# Reading an antibody interface with a response regulator receiver protein

The target was a response regulator receiver protein from Pseudomonadota, possibly a single domain of it: MMSKQVLYVEDNEDNVYMLSRRLKRKGWEVDVAFTGEDGVKMASDKAYDLILMDLSLPGIDGWQATQILRDKGVATPIIALSAHAMQEHIDQAISAGANDFDSKPVDFTRLLEKMSKLGE

The starting binder was an antibody Fv: VH: EVQLVQSGAEVKKPGASVKVSCKASGYIFDFFSIHWVRQAPGQGLEWIGGISLLVNEIYYRRKFQGRVTMTADTSTSTVYMELSSLRSEDTAVYYCARARRPSISLTATLGYWGQGTLVTVSS VL: DVQVTQSPSSLSASVGDRVTITCRSSQSLLDEFGFNKLSWYLHKPGKAPQLLIYDASKRESGVPDRFSGSGSGTDFTLTISSLQPEDFATYYCLQYYELPLTFGQGTKVEIK

The predicted pose of the binder on its target:
Amino acid sequence: MMSKQVLYVEDNEDNVYMLSRRLKRKGWEVDVAFTGEDGVKMASDKAYDLILMDLSLPGIDGWQATQILRDKGVATPIIALSAHAMQEHIDQAISAGANDFDSKPVDFTRLLEKMSKLGE
Amino acid sequence: EVQLVQSGAEVKKPGASVKVSCKASGYIFDFFSIHWVRQAPGQGLEWIGGISLLVNEIYYRRKFQGRVTMTADTSTSTVYMELSSLRSEDTAVYYCARARRPSISLTATLGYWGQGTLVTVSS
Amino acid sequence: DVQVTQSPSSLSASVGDRVTITCRSSQSLLDEFGFNKLSWYLHKPGKAPQLLIYDASKRESGVPDRFSGSGSGTDFTLTISSLQPEDFATYYCLQYYELPLTFGQGTKVEIK
């Protein structure tokens, strides 16, 4: 059974508000974390079907948060989000344990397609 | 611009209750916790408790449990603190304060403060 | 509960002096992510408290660079490198490592 619970880790209030509403309209239940620290705590305490991890976070960044989750044995699929899609940043995110990568500003159709694939 | 505007000063008798309001503006209300801090005359700052609206969590410092109630009205972006069974030692300036960063957690540094509300409890 | 204790309770200093205030915690404030969950506030009578330093050493926006924070674990220091007349106030540390949040008892800085 495909679950539709996603954790969205993002520090920008407007990005959180906008994307969360769009995902909810497509049937996702969305929890939000505004820091990498909160993202690690939430993803460790609750089983999500998917994590959207912004890489540019205050405190610990999204690469660090991803690696900590994998070190803790959290296997939940992670899509890394970044404003800079340089190959080095993509490679670094995959090395930290992300399953996929997408660029910002978010192309909602493309992101939703990636989410559907990883959430199966 | 982030603003927290509190209700005006109150004079109460022992045994009464007081309800202080804190109206927030300039940010997305639900994303930040609101905390209450007081300072009695000649005393330091004392944290009373806080409310996280995003996860509907409230925490009261033990010495206030049973006497304090914190509520929020998202339609008006307003948080309330009600303190009951007032005693003379509850005379203080009461501040609301917003967490510095958006967070679901109440463990936060307090970045923005209301102007304070003097509550005087006298017989 | 985590307790934080400030030293000294008060001090007198002249404009231009270097002032240090310490805050000692009953337990480590260093979290599992490497952040020290301690902040410093300035409070003047009749005004709201003002955040100066967060995460032990990070200066809040708009705070003059004469204010700095240092320390880790249980021992923390606020330093004012050259005291100005407007720095007359009471200073508080706050631990936010765990609930309940707890303030130090305060340090009153008086200008001679």
């Amino acid at each position: 059974m495909m679950s539709k619970q996603v954790l969205y880790v993002e520090d920008n209030e407007d990005n959180v508000y906008m994307l969360s509403r769009r995902l909810k309209r497509k049937g996702w239940e969305v929890d939000v974390a505004f820091t990498g620290e909160d993202g690690v705590k939430m993803a460790s305490d609750k089983a999500y079907d998917l994590i959207l991890m912004d890489l540019s976070l205050p405190g610990i960044d999204g690469w660090q948060a991803t690696q900590i989750l994998r070190d803790k044995g959290v296997a939940t699929p992670i899509i890394a989000l970044s404003a800079h899609a340089m190959q080095e940043h993509i490679d670094q995110a995959i090395s930290a344990g992300a399953n996929d990568f997408d660029s910002k500003p978010v192309d909602f159709t493309r992101l939703l397609e990636k989410m559907s694939k990883l959430g199966e | 611009e982030v603003q927290l505007v509190q209700s005006g000063a109150e004079v109460k008798k022992p045994g009464a209750s007081v309800k202080v309001s804190c109206k927030a503006s300039g940010y997305i209300f639900d994303f930040f916790s609101i905390h209450w801090v007081r300072q009695a005359p000649g005393q330091g700052l004392e944290w009373i408790g806080g409310i996280s609206l995003l996860v509907n969590e409230i925490y009261y410092r033990r010495k206030f449990q049973g006497r304090v109630t914190m509520t929020a009205d998202t339609s008006t972006s307003t948080v309330y603190m009600e303190l009951s069974s007032l005693r003379s030692e509850d005379t203080a300036v009461y501040y609301c304060a917003r967490a510095r960063r958006p967070s679901i957690s109440l463990t936060a540094t307090l970045g923005y403060w209301g102007q304070g509300t003097l509550v005087t409890v006298s017989s | 509960d985590v307790q934080v204790t400030q030293s000294p309770s008060s001090l007198s200093a002249s404009v231009g002096d270097r002032v240090t205030i310490t805050c000692r915690s009953s337990q480590s404030l260093l979290d599992e992510f490497g952040f020290n969950k301690l902040s410093w506030y300035l409070h003047k009578p009749g005004k709201a408290p003002q955040l100066l330093i967060y995460d032990a050493s990070k200066r809040e926006s708009g705070v003059p660079d004469r204010f700095s924070g240092s320390g880790s674990g249980t021992d923390f220091t606020l330093t004012i490198s050259s005291l100005q007349p407007e720095d007359f106030a009471t200073y508080y540390c706050l631990q936010y490592y765990e609930l309940p949040l707890t303030f130090g008892q305060g340090t009153k800085v008086e200008i001679k």

Residues are numbered sequentially along each chain, not by an antibody scheme. All structures and binding changes described here were computed, and none was measured.

The site spanned helices and loops of the target. At the start, heavy-chain I28, F31 and F32 in CDR-H1 gathered around target E13, while heavy-chain F31, L54 and P102 met target F34. In CDR-H3, heavy-chain S103 and I104 reached target D38 and M42. Light-chain F33 and F35 in CDR-L1 covered a patch around target E37 and I60.

Each candidate was built from, and compared with, the parent sequence, meaning the best design up to that point.

## The CDR-H1 and CDR-H3 loops

Heavy-chain F31K+F32H appeared detrimental to predicted binding. Heavy-chain F31 had rested against target E13, V16 and F34, and its neighbor F32 against target E13. The candidate could not be placed reliably on the target. Exchanging a phenyl ring for a charge beside nonpolar residues was a plausible cost, but the effects of the two mutations could not be separated.

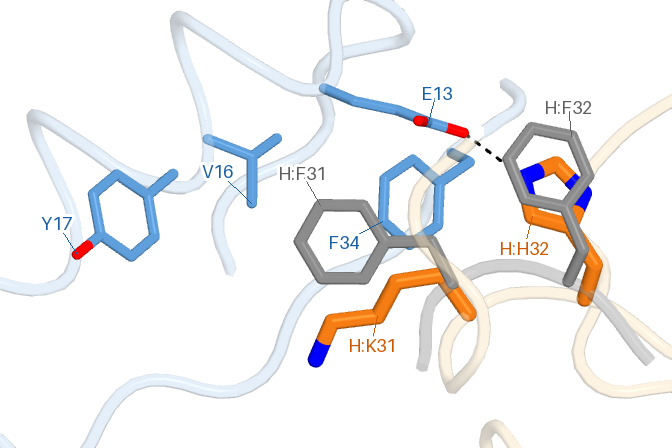
Heavy-chain F31K+F32H near target E13, V16, Y17 and F34, with old side chains in gray, new ones in orange and target residues in blue. These views use one predicted model apiece and draw its polar contacts as dashes; some don't hold up in repeat predictions, and the text doesn't count them.

Against the target, the heavy-chain R101M form was predicted to perform worse than the parent sequence. The arginine had only grazed target T35, P58 and G59, and the methionine version gave no trustworthy arrangement of the complex. Such faint contacts did little to explain the loss, though the charge or hydrogen-bonding ability of arginine may have mattered.

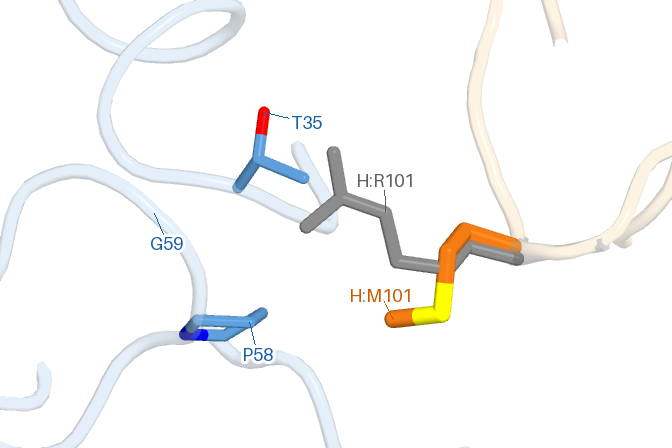
Heavy-chain R101M laid onto the parent pose, beside target T35, P58 and G59.

The next candidate modeled was heavy-chain I28Y+S103H, and it appeared to enhance binding greatly. Where isoleucine had touched only target E13, tyrosine lay against E13, D14 and Y17 and hydrogen-bonded to D14. The histidine preserved the serine's hydrogen bond to target D38, while heavy-chain I104 and light-chain F33 both gained contact with target K41.

Tyrosine offers a broad ring tipped with a hydroxyl, which probably suited this partly aromatic, partly acidic helix surface. The gain nevertheless belonged to the pair, and both mutations entered the parent sequence.

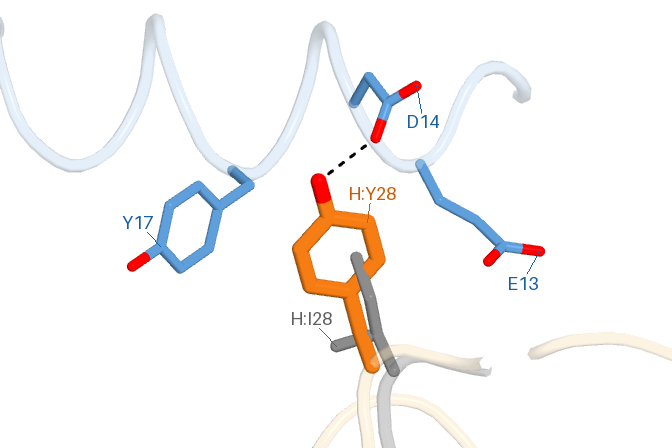
Heavy-chain I28Y beside target E13, D14 and Y17.

## The aromatic residues of CDR-H1 and CDR-L1

Heavy-chain Y28K + light-chain F35L seemed to diminish predicted affinity sharply. The mutations removed the ring lying on target E13, D14 and Y17 and the ring covering target E37, G59 and I60. No dependable pose emerged. Lysine might look like a natural partner for an acidic patch, but any attraction it offered did not make up for the combined loss.

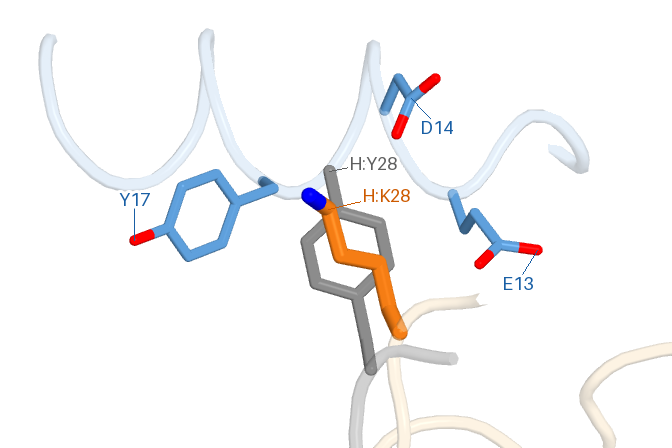
Heavy-chain Y28K with target E13, D14 and Y17.

Put simply, heavy-chain Y28L made the binder stick far less tightly in the prediction. Its placement was uncertain, but this single mutation isolated the value of the tyrosine. Leucine is hydrophobic, yet it lacks the reach of the ring and has no hydroxyl for target D14. This suggested that nonpolar bulk alone was insufficient here.

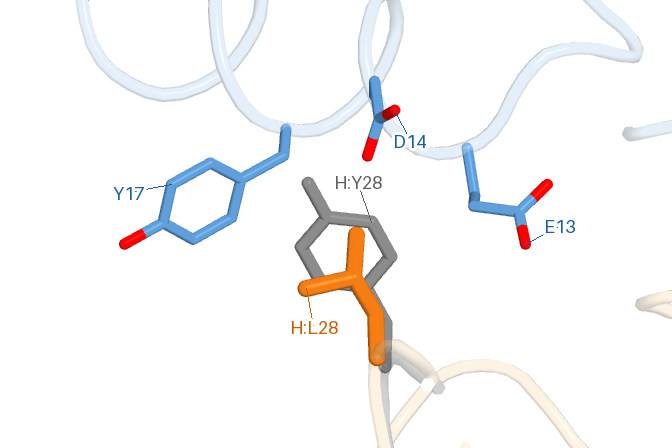
Heavy-chain Y28L with target E13, D14 and Y17.

Adding heavy-chain F32R to the binder was expected to leave binding about the same. Phenylalanine had leaned on target E13, whereas arginine formed a salt bridge with it. Charged groups must shed some water to pair, so the new interaction may only have repaid the lost packing. The parent sequence kept its phenylalanine.

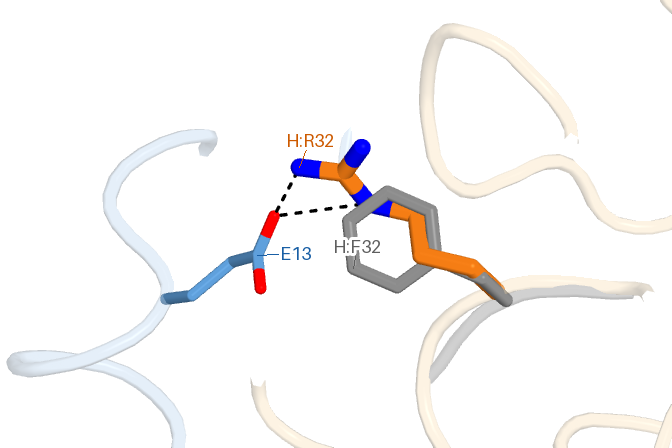
Heavy-chain F32R next to target E13.

Light-chain F33L appeared strongly detrimental to computed binding. The phenylalanine had spanned target E37, V40, K41 and I60, but leucine retained only E37. The smaller side chain apparently could not stretch across both helix and loop, leaving the nonpolar surfaces of target V40 and I60 less well covered.

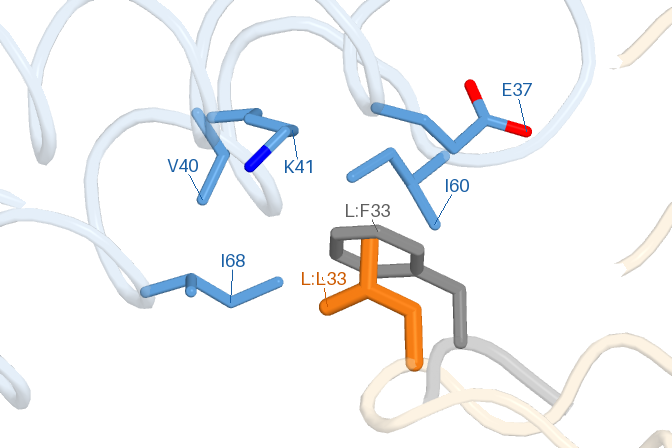
Light-chain F33L among target E37, V40, K41, I60 and I68.

## Around target F34 and D38

The heavy-chain P102W form performed far worse against the target than the parent sequence in the calculation. Proline had sat against target F34, and with tryptophan the model found no convincing pose. Proline is compact and restricts the backbone, so the mutation may have crowded the interface, loosened CDR-H3, or both.

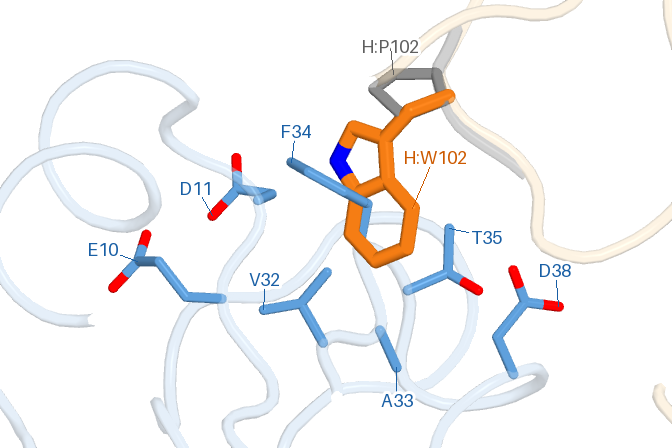
Heavy-chain P102W laid onto the parent pose, with target residues including V32, F34, T35 and D38.

When heavy-chain R101L+I104Y was modeled, it appeared to impair binding severely. The arginine had rested on target P58, while leucine made no lasting target contact. The tyrosine kept the isoleucine's backbone hydrogen bond to target D38 and its packing with D38 and M42, but lost target K41. A larger side chain thus brought no wider contact, although either mutation could have caused the decline.

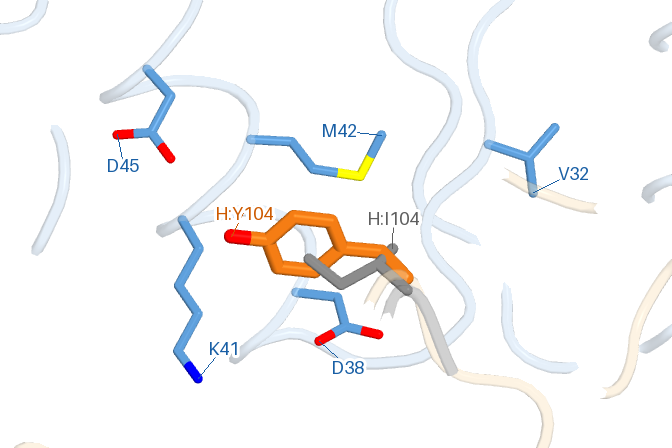
Heavy-chain I104Y with target V32, D38, K41, M42 and D45.

Heavy-chain L54I seemed to diminish predicted affinity. Both side chains touched target F34 from CDR-H2, so the contacts did not explain the difference. Isoleucine branches closer to the backbone than leucine and may have fitted less comfortably.

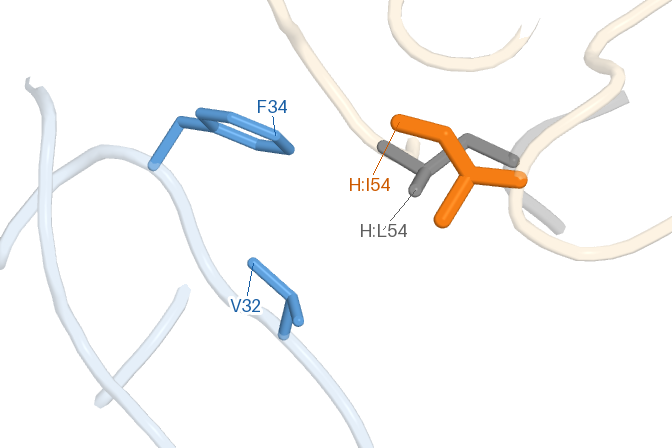
Heavy-chain L54I beside target V32 and F34.

## The contact loops and their surroundings

In plain terms, heavy-chain Y28A + light-chain F35I made the modeled binder hold the target much less tightly. Alanine was too short to replace tyrosine along target E13, D14 and Y17, and isoleucine offered no flat face for target E37, G59 and I60. Lost aromatic packing was a likely cause, but the pose was unreliable and each mutation's share remained unknown.

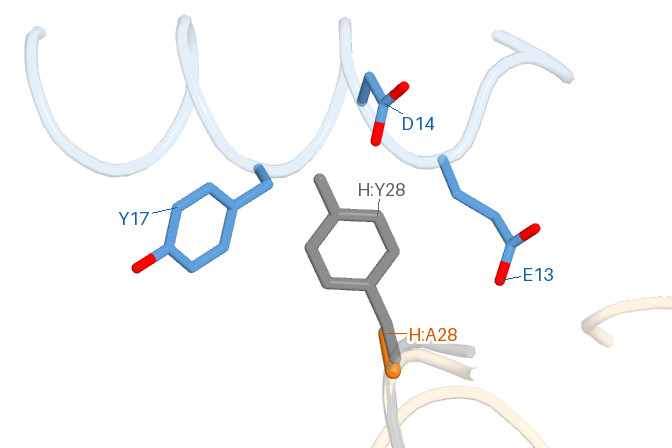
Heavy-chain Y28A with target E13, D14 and Y17.

Adding heavy-chain T107A was predicted to make binding tighter. Neither threonine nor alanine at this CDR-H3 position kept in touch with the target, so direct contacts gave no explanation. A smaller, unbranched side chain may have helped the loop settle into its bound shape. The mutation joined the parent sequence.

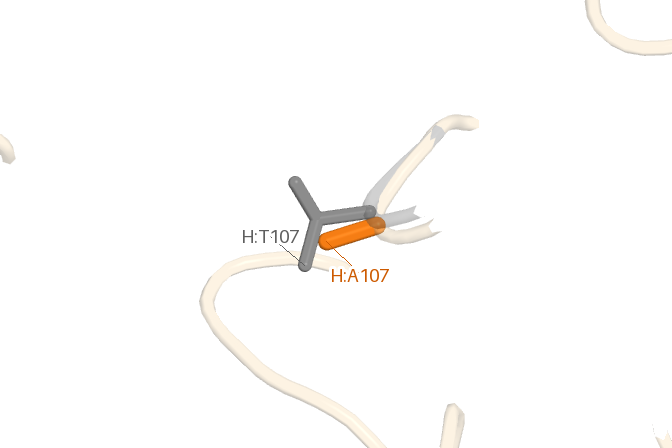
Heavy-chain T107A, with no target residue close enough to be drawn.

Heavy-chain F32H appeared highly detrimental to modeled binding. Histidine kept the contact with target E13 and added a hydrogen bond to it. Elsewhere, heavy-chain R101 gained a salt bridge with target D38, and heavy-chain H103 reached target M42. However, heavy-chain L54 lost target F34, and heavy-chain I104 lost both its packing and its backbone hydrogen bond with target D38.

These changes suggested a shift in the interface that cost more than the new contacts returned. Arginine had been tolerated here in an earlier parent sequence, so polarity alone was unlikely to be the problem.

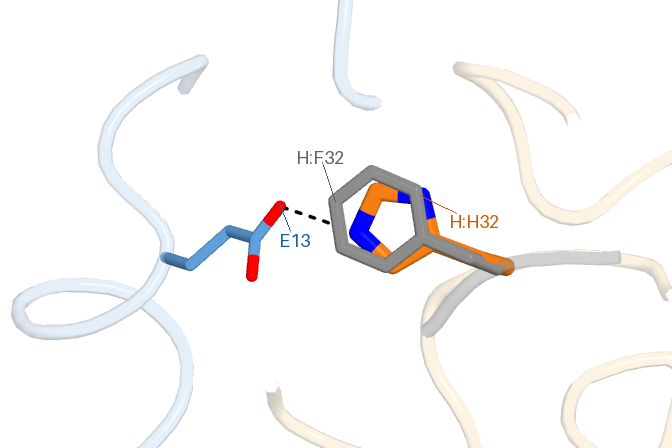
Heavy-chain F32H next to target E13.

Against the target, the heavy-chain S52N form was computed to perform better than the parent sequence. Neither residue made a persistent target contact, leaving the reason open. Asparagine might have steadied CDR-H2, which carries heavy-chain L54, through hydrogen bonds within the antibody. This mutation was also carried forward.

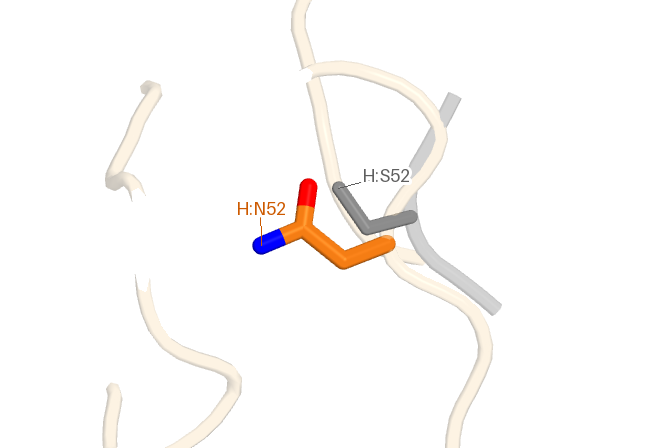
Heavy-chain S52N, with no target residue near enough to show.

The candidate modeled next was heavy-chain R101L + light-chain F35N, and it appeared to impair binding. Arginine had lain against target T35 and P58, whereas leucine merely brushed T35. Asparagine hydrogen-bonded to target E37 but gave up the phenylalanine's packing on E37, G59 and I60. The new bond apparently did not offset the packing lost across both positions, and neither mutation was kept.

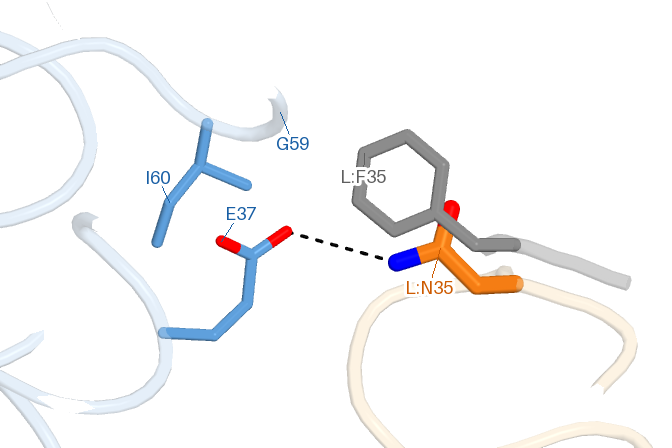
Light-chain F35N beside target E37, G59 and I60.

## The interface as a whole

The best design carried heavy-chain I28Y+S52N+S103H+T107A with an unchanged light chain. It was predicted to bind far better than the start, and its interface was modeled with confidence.

Its sequence was: VH: EVQLVQSGAEVKKPGASVKVSCKASGYYFDFFSIHWVRQAPGQGLEWIGGINLLVNEIYYRRKFQGRVTMTADTSTSTVYMELSSLRSEDTAVYYCARARRPHISLAATLGYWGQGTLVTVSS VL: DVQVTQSPSSLSASVGDRVTITCRSSQSLLDEFGFNKLSWYLHKPGKAPQLLIYDASKRESGVPDRFSGSGSGTDFTLTISSLQPEDFATYYCLQYYELPLTFGQGTKVEIK

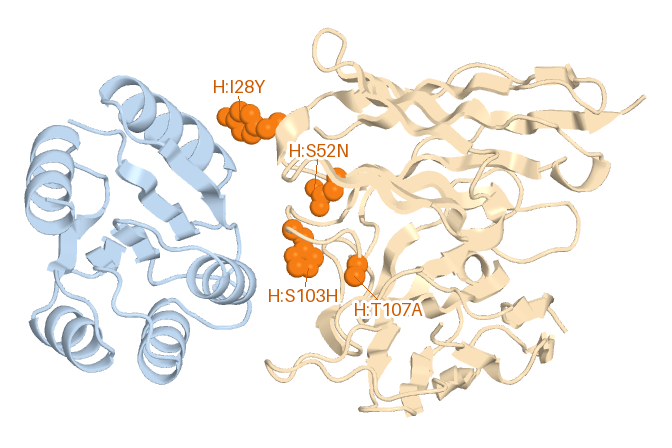
The whole final complex, with the target in pale blue, the binder in pale orange and side chains that differ from the start as orange spheres.

The predictions favored aromatic side chains on both chains. Heavy-chain Y28 supplied a ring for target E13, D14 and Y17 and a hydrogen bond to D14, with heavy-chain F31 packed nearby. Light-chain F33 and F35 covered the patch around target E37 and I60, although light-chain F35 and heavy-chain F31 were only tested in paired mutations. Heavy-chain position 32 accepted phenylalanine or arginine.

Around target F34, the predictions favored heavy-chain L54 and the compact P102, with heavy-chain R101 against target T35 and P58. Heavy-chain H103 and I104 provided hydrogen bonds and packing at target D38, though neither was varied alone. Away from direct contact, heavy-chain N52 and A107 were preferred.

The predictions argued against replacing heavy-chain Y28 or light-chain F33 with leucine, and against heavy-chain F32H, L54I, P102W or a nonpolar substitute for R101. Overall, they favored keeping broad, well-fitted packing over trading it for a new hydrogen bond.